Biochemist: How does a small protein grip a surface where aromatic side chains lie among positively charged lysines and arginines? Our target is an RNA polymerase sigma factor 70 region 4 type 2 domain-containing protein from Verrucomicrobiae.

Its sequence is: MRRKPLSYRDRVEISQRKICHESGVKSYNIFVGDTSTETEADLVTRVQSGELEAYEELLSLHSTHLRAFIAMKLPIPHLIDEIAHETFVFAHRHIMDFEAGTDFGKWLRAIAFNLVRKETLRHQRLSKNQEKFLEHHLVQQAGKGEFAPESPTMVYLEECLQRLPDKQRELLNHKYTLSESSREIAEAFQQSEAWVRTTLCRIRTSLRQCIEHKIEASPEPV

The starting 63-residue minibinder is: GKPKWFKMYEEYEAYEEDYERKFKELLESGNIEELIKLIKEFDKKGGEMEDAIFEQFEKEYGQ

Here is the predicted structure of the unmutated complex.
């Protein structure tokens, strides 16, 4: 889920821009307008002309954000590395399909998006022996749906709902899923309509605080 | 031109951005009932779009 992808990308991009360029195979400066002002479009054009070094530079510019994107969808460390690698290989092989001057990072994310889905489907089709081991771990983490990929916000909501006392969760089901009026809920729970309104207010506050806490506690990719 | 699967991905990304904006607004206002509805709607429609994108991607590159 994309709850924070733009904001997270902005923070990571600022802090990693300096590190990635200084730690790379290439020697170039990203501060002070020297040789590092080449546009991404220029780099793509050079790759399309066959220059491998330009592609290494594109990799260094995008690797951290791409890995963060994959981690949000499939938080399994060795698979993050594998999918990031496959994404870069695929993108290089098909670089002539990409239009220089458009958003290369988006194109990488789109490729990774599909490769994550492919990997998810492979896990669903693995043999029972290997799948028993991985499925036990993944199923316990993912909860009740089979191998359905869910957004982080949906996972947080599910977890926060499960923490509600049973009576509150039941009341929410009557209100939201069954679409009952406050009068109907009050009758079902043998309570006043005022009690229903007050309890719903408490549930909303509790869920908001729980969800906000989970969002703040989420590990930031790299 | 852009590949068809990528155009479909761009549509999905715009839909997801709209979802995240609405998510933040509803969470901030404490409107949890509408937030639950929004999340369920996104899970259903978003999932259908993701499946469609992957099917098109495999058609174009899966050979």
């Amino acid at each position: 889920m994309r709850r924070k992808p733009l904001s997270y990308r902005d923070r990571v991009e600022i802090s990693q821009r300096k590190i990635c360029h200084e730690s790379g195979v290439k020697s170039y400066n990203i501060f002070v307008g020297d040789t590092s002002t080449e546009t991404e479009a220029d780099l793509v054009t050079r790759v399309q002309s066959g220059e491998l070094e330009a592609y290494e530079e594109l990799l260094s510019l995008h690797s951290t954000h791409l890995r963060a994107f994959i981690a949000m969808k499939l938080p399994i460390p060795h698979l993050i590395d594998e999918i990031a690698h496959e994404t870069f290989v695929f993108a290089h092989r098909h670089i002539m399909d990409f239009e220089a001057g458009t958003d290369f990072g988006k194109w990488l994310r789109a490729i990774a998006f599909n490769l994550v889905r492919k990997e998810t489907l492979r896990h669903q089709r693995l043999s029972k022996n290997q799948e028993k081991f991985l499925e036990h771990h993944l199923v316990q983490q993912a909860g009740k749906g089979e191998f359905a990929p869910e957004s982080p916000t949906m996972v947080y909501l599910e977890e926060c709902l499960q923490r509600l006392p049973d009576k509150q969760r039941e009341l929410l089901n009557h209100k939201y899923t069954l679409s009952e009026s406050s009068r109907e809920i009050a009758e079902a729970f043998q309570q006043s309509e005022a009690w229903v309104r007050t309890t719903l207010c408490r549930i909303r506050t509790s869920l908001r605080q729980c969800i906000e806490h989970k969002i703040e506690a989420s590990p930031e990719p790299v | 031109g852009k590949p068809k699967w990528f155009k479909m991905y761009e549509e999905y990304e715009a839909y997801e951005e709209d979802y995240e904006r609405k998510f933040k607004e509803l969470l901030e206002s404490g409107n949890i009932e509408e937030l639950i509805k929004l999340i369920k709607e996104f899970d259903k429609k978003g999932g259908e779009m993701e499946d469609a994108i992957f099917e098109q991607f495999e058609k174009e590159y899966g050979q």

Structural biologist: It has to cover nonpolar surface while accommodating those charges. All structures and binding outcomes here are computed rather than measured. Each candidate changes the baseline, meaning the best binder so far.

Biochemist: After E20W, how well does it bind?

Structural biologist: About as well as before, the prediction says. In helix 1, E20 has no steady partner, while tryptophan reaches the target's T153 and I215. The added contact brings no clear benefit, so glutamate stays.

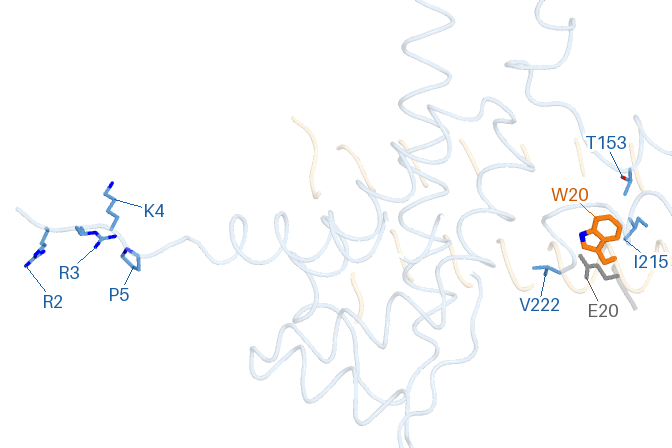
E20W near target T153 and I215, with the old side chain gray, the new one orange and target residues blue. Only one of the repeated predictions is pictured each time, with dashes for its possible hydrogen bonds; some don't hold up in repeat predictions, and the text doesn't count them.

Biochemist: Is Y19F an improvement over the baseline?

Structural biologist: No, it's predicted to be on par, and isn't kept. Removing this helix 1 hydroxyl loses a hydrogen bond to target T153 and leaves the ring grazing S151. That bond seems to contribute little.

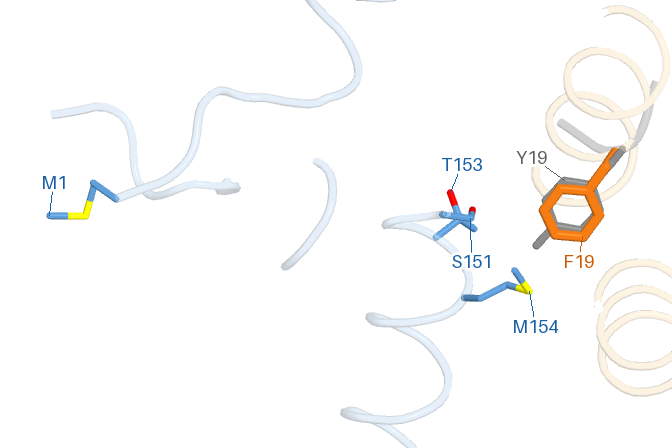
Y19F near target S151, T153 and M154.

Biochemist: Your verdict on I32E: help, hindrance or neither?

Structural biologist: A predicted help, and it becomes the baseline. In helix 2, I32 rests against target R204, whereas glutamate has no steady contact. The binder shifts, bringing its Y9 against target R109, its F23 against C201 and its I39 against R197. The gain may come from that repositioning.

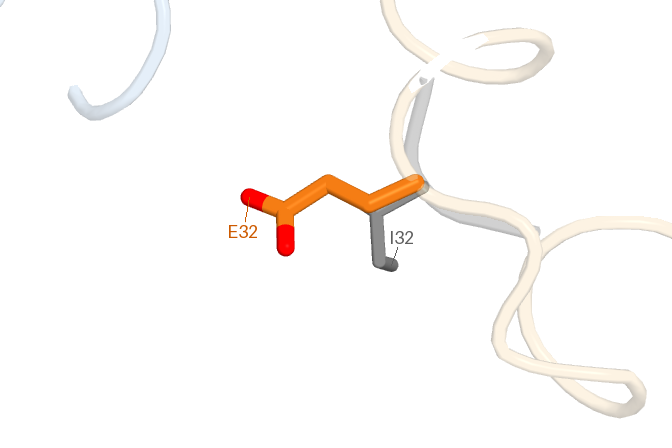
I32E, with the old binder laid onto the new pose.

Biochemist: Would Y9R with F54Y be a step backward?

Structural biologist: Yes, predicted binding worsens greatly, so both are dropped. Y9 in helix 1 lies against target R109, A110 and F113, and F54 in helix 2 against N114, R117, K118 and L121. The candidate can't be placed reliably, so its contacts are unknown. Arginine might be repelled, or the added hydroxyl might fit poorly, but neither change is isolated.

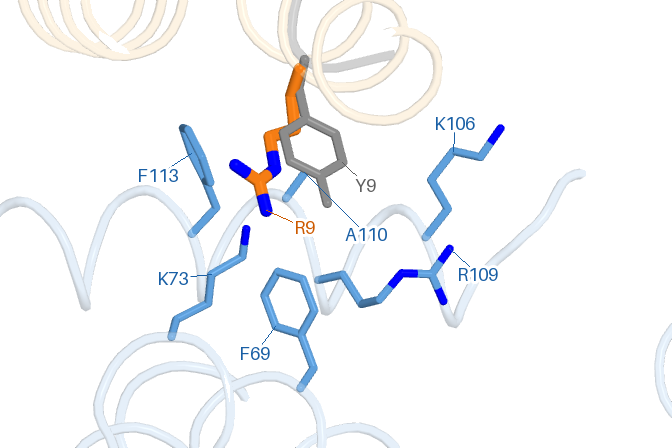
Y9R laid onto the earlier pose, near target K106, R109, A110 and F113.

Biochemist: Could I39V with F57V weaken the interaction?

Structural biologist: Yes, it's expected to, and the baseline stands. Both sit in helix 2. V39 retains isoleucine's contacts with target R197, T198 and C201, while V57 keeps target N114 but loses F90. Losing that contact between aromatic rings is the likelier cause.

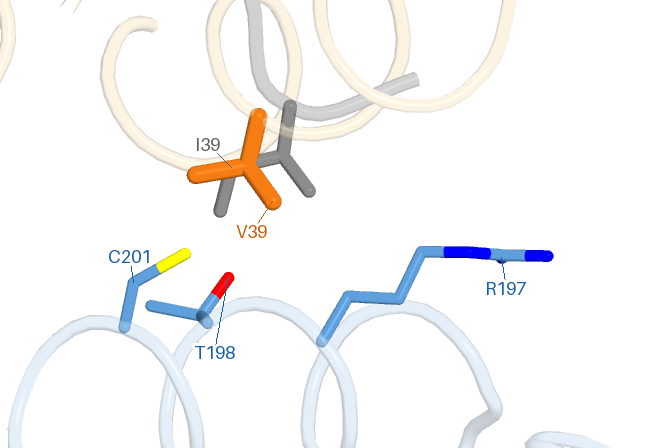
I39V beside target R197, T198 and C201.

Biochemist: How well does the binder do after E50A?

Structural biologist: Predicted binding is about the same, so E50 stays. Either side chain touches target F113 from helix 2, suggesting that this contact doesn't need the carboxylate.

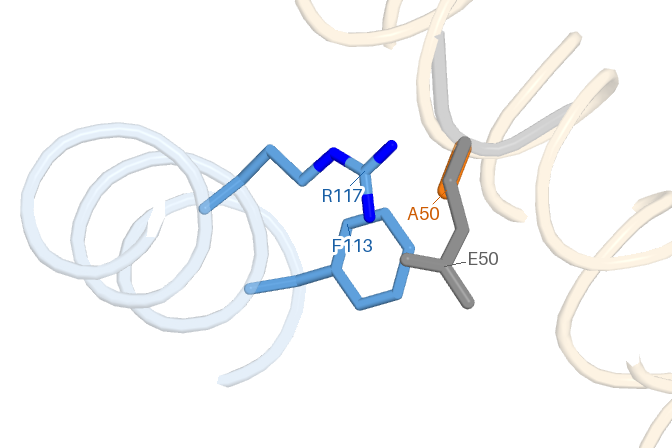
E50A beside target F113 and R117.

Biochemist: Does I36K with E60K improve on the baseline?

Structural biologist: Yes, it's a predicted improvement, and both helix 2 changes carry forward. I36 only skims target A194 and T198, while lysine settles against A194. Position 60, previously without a steady partner, now brushes target D97, and binder Y9 gains contact with target K106. Closer packing or a more favorable charge near D97 could contribute, but I can't credit either change alone.

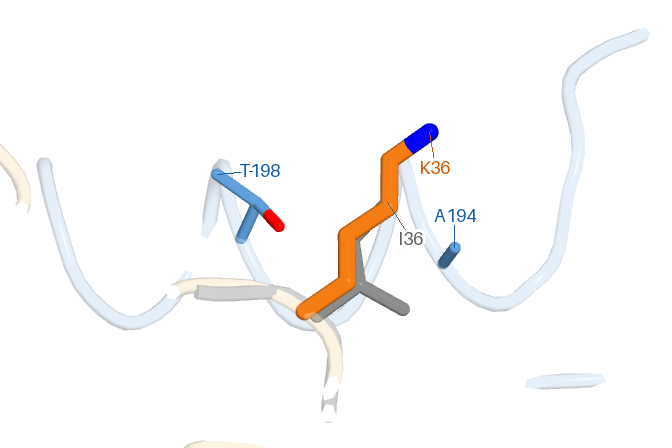
I36K beside target A194 and T198.

Biochemist: Is L27D with Q56E a help, a hindrance or neither?

Structural biologist: Neither, in the model, so they aren't kept. L27 in helix 1 leans on target R202, and aspartate keeps that contact while adding a salt bridge. The cost of stripping water from the charges may offset their attraction. Position 56 in helix 2 has no steady partner either way.

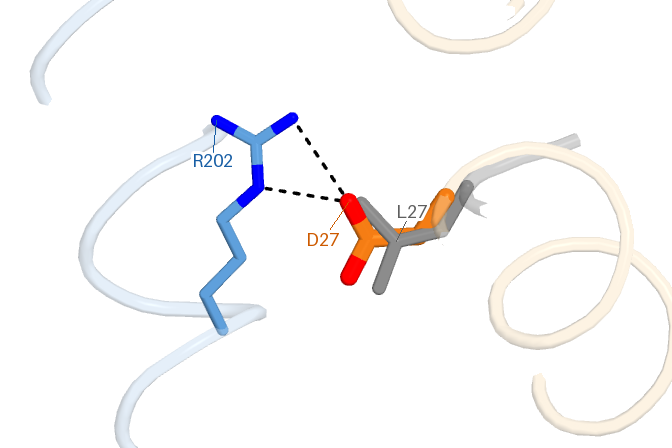
L27D beside target R202.

Biochemist: Would I53V set the binder back?

Structural biologist: No, the prediction is more like standing still, and I53 remains. The shorter helix 2 side chain still meets target F113, apparently well enough, although binder Y9 loses its contact with target K106.

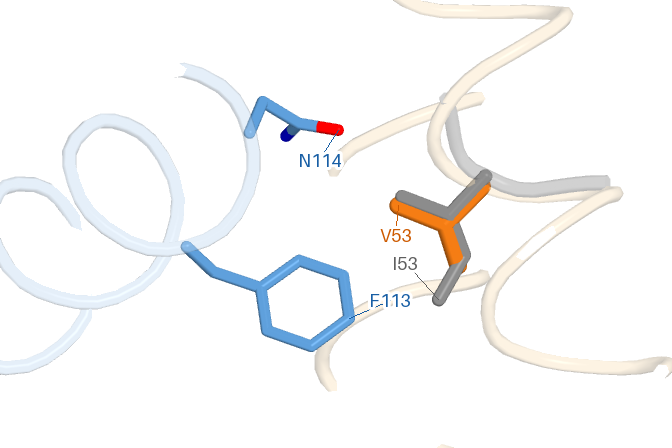
I53V beside target F113 and N114.

Biochemist: Could F57R weaken binding?

Structural biologist: Yes, modelled binding weakens, so F57 stays. Arginine still touches target F90 and N114, but brings a positive charge close to K118. Binder W5 also loses target I111, and binder F54 loses N114 and L121. Repulsion may be unsettling the wider aromatic patch.

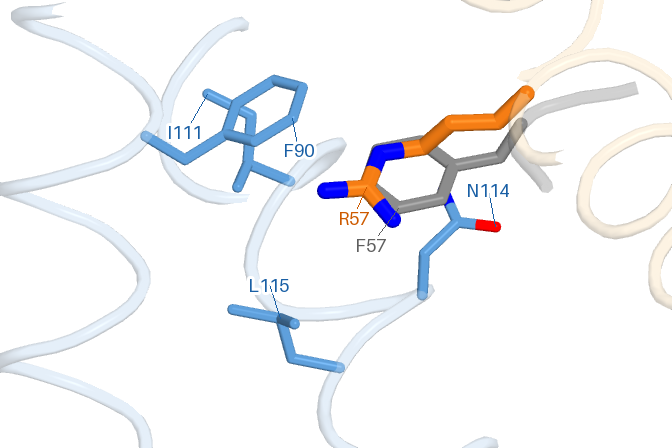
F57R among target F90, I111, N114 and L115.

Biochemist: After D43Y, how well does it bind?

Structural biologist: Much as before, by prediction, so D43 is retained. This helix 2 aspartate forms a salt bridge with target R197. Tyrosine instead lies against that arginine and hydrogen-bonds to target R204, plausibly an even trade.

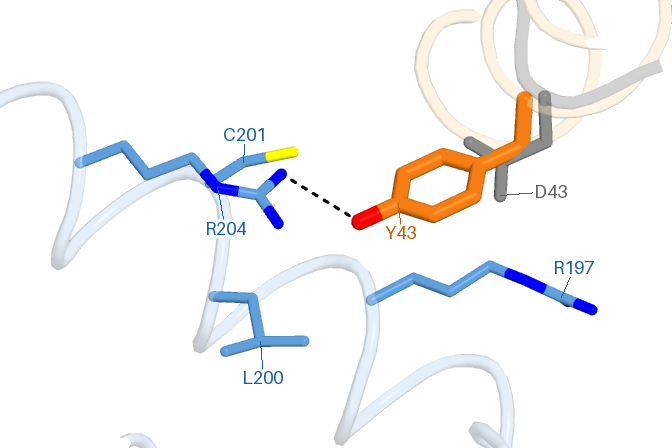
D43Y near target R197, C201 and R204.

Biochemist: Is F23Y with L35V an improvement?

Structural biologist: No, it's computed to be level with the baseline, which stands. Either ring at position 23 in helix 1 meets target C201. In helix 2, valine gives up leucine's faint contacts with target T198 and R202, which probably contribute little.

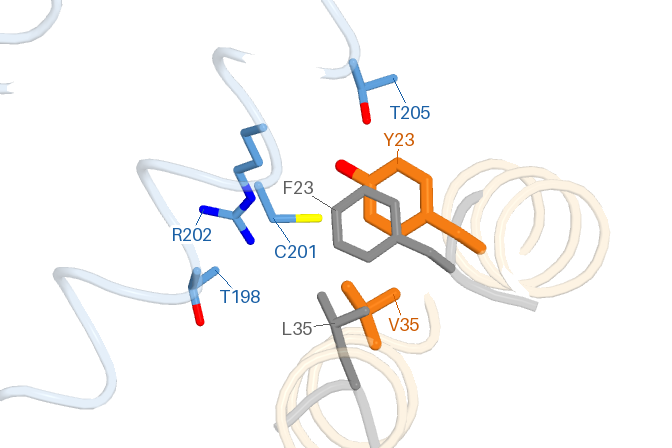
F23Y and L35V near target T198, C201, R202 and T205.

Biochemist: What's your verdict on E10M with F57K?

Structural biologist: A large predicted hindrance, and both are discarded. In helix 1, methionine touches target K106 as glutamate does. K57 retains target F90 and N114, but binder F54 loses N114. A positive charge again replaces the ring at 57, and removing a negative charge near K106 may add to the cost. The contacts alone don't explain so large a drop.

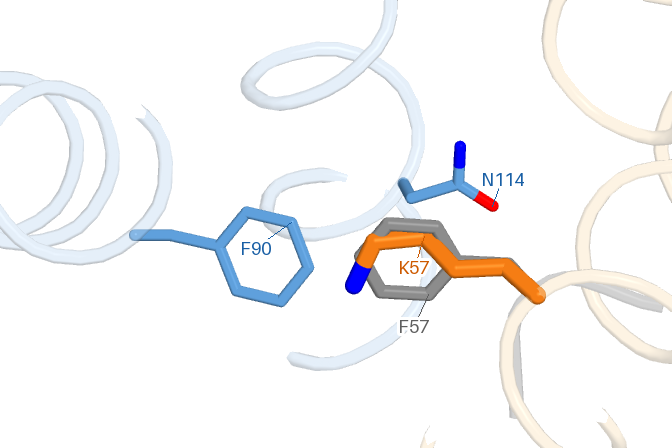
F57K beside target F90 and N114.

Biochemist: Would D51K be a step backward?

Structural biologist: No, predicted binding holds steady, and the baseline is unchanged. Helix 2 loses its salt bridge to target R117, which lysine only grazes. Binder E50 now rests against R117, perhaps compensating.

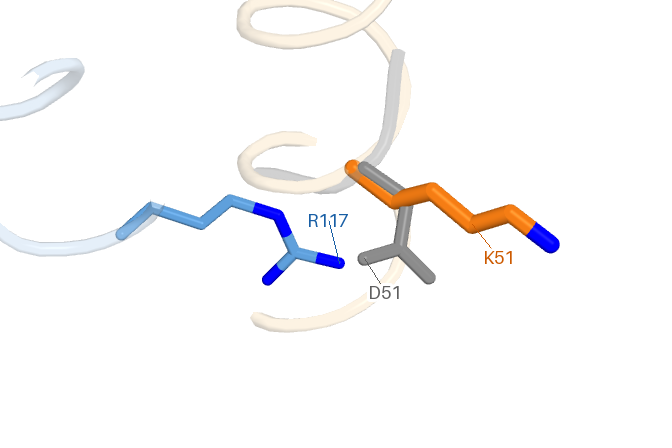
D51K beside target R117.

Biochemist: Could F23Y with I39V weaken the interaction?

Structural biologist: Unlikely; it's expected to stay similar, and neither is adopted. Position 23 still meets target C201, and position 39 still meets R197, T198 and C201. Tolerance of valine here supports F57V as the cause of the earlier loss, though the baseline differs.

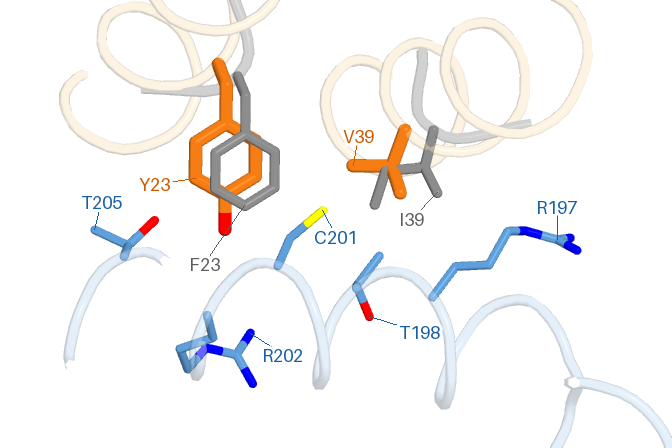
I39V and F23Y near target R197, T198 and C201.

Biochemist: How well does it bind after S29A?

Structural biologist: About equally well in the prediction, so serine stays. Neither side chain at this helix 1 position makes steady contact with the target, which probably explains the indifference.

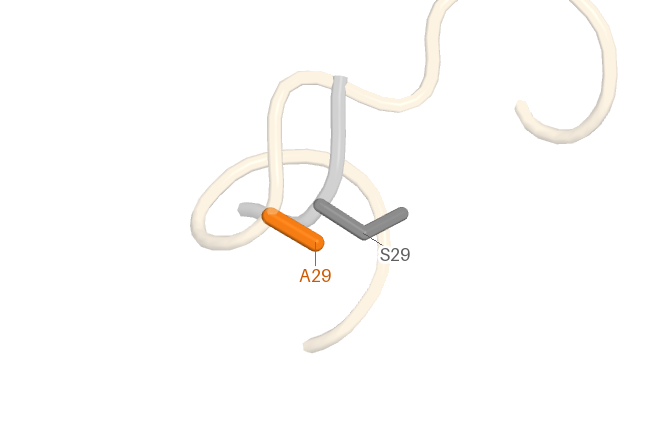
A close-up of S29A in the binder.

Biochemist: Which design comes out best overall?

Structural biologist: The one carrying I32E, I36K and E60K. It's predicted to bind far better than the start, and its interface is modelled with confidence.

Its sequence is: GKPKWFKMYEEYEAYEEDYERKFKELLESGNEEELKKLIKEFDKKGGEMEDAIFEQFEKKYGQ

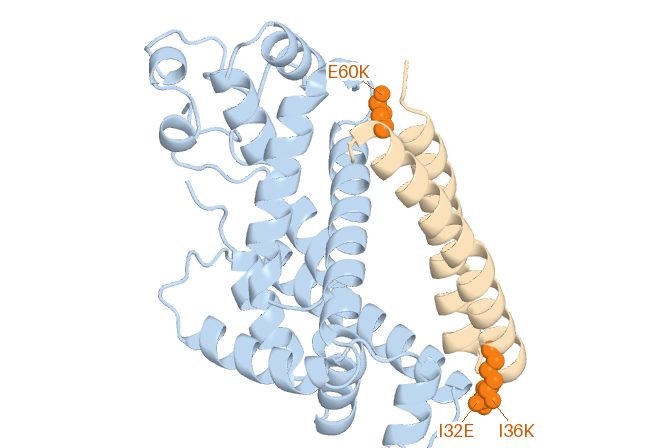
The final complex, with the target pale blue, the binder pale orange and the side chains from I32E, I36K and E60K as orange spheres.

Biochemist: So what does this target want from a binder?

Structural biologist: The predictions favor an aromatic patch spanning both helices. Binder W5, F6, Y9 and Y12 cover the target around W107, A110 and F113, while binder F54, F57 and Y61 cover F90, H94 and the stretch from N114 to L121. The case for a ring is strongest at 57, where every candidate replacing it fares worse. Y9 and F54 are implicated only as a pair, and the other rings only by their contacts.

Acidic groups meet the surrounding positive charges: binder E13 pairs with target K106 and R109, E16 with K73, E20 with R208, D43 with R197 and D51 with R117. Yet the bridges at 43 and 51 appear replaceable, and adding one at 27 brings no clear gain. Smaller side chains seem sufficient at 39, 50 and 53, and either phenylalanine or tyrosine suits 23.

The predictions also favor glutamate over isoleucine at 32, and lysines at 36 and 60 taken together. They argue against valine or a positive charge at 57, and against combining Y9R with F54Y.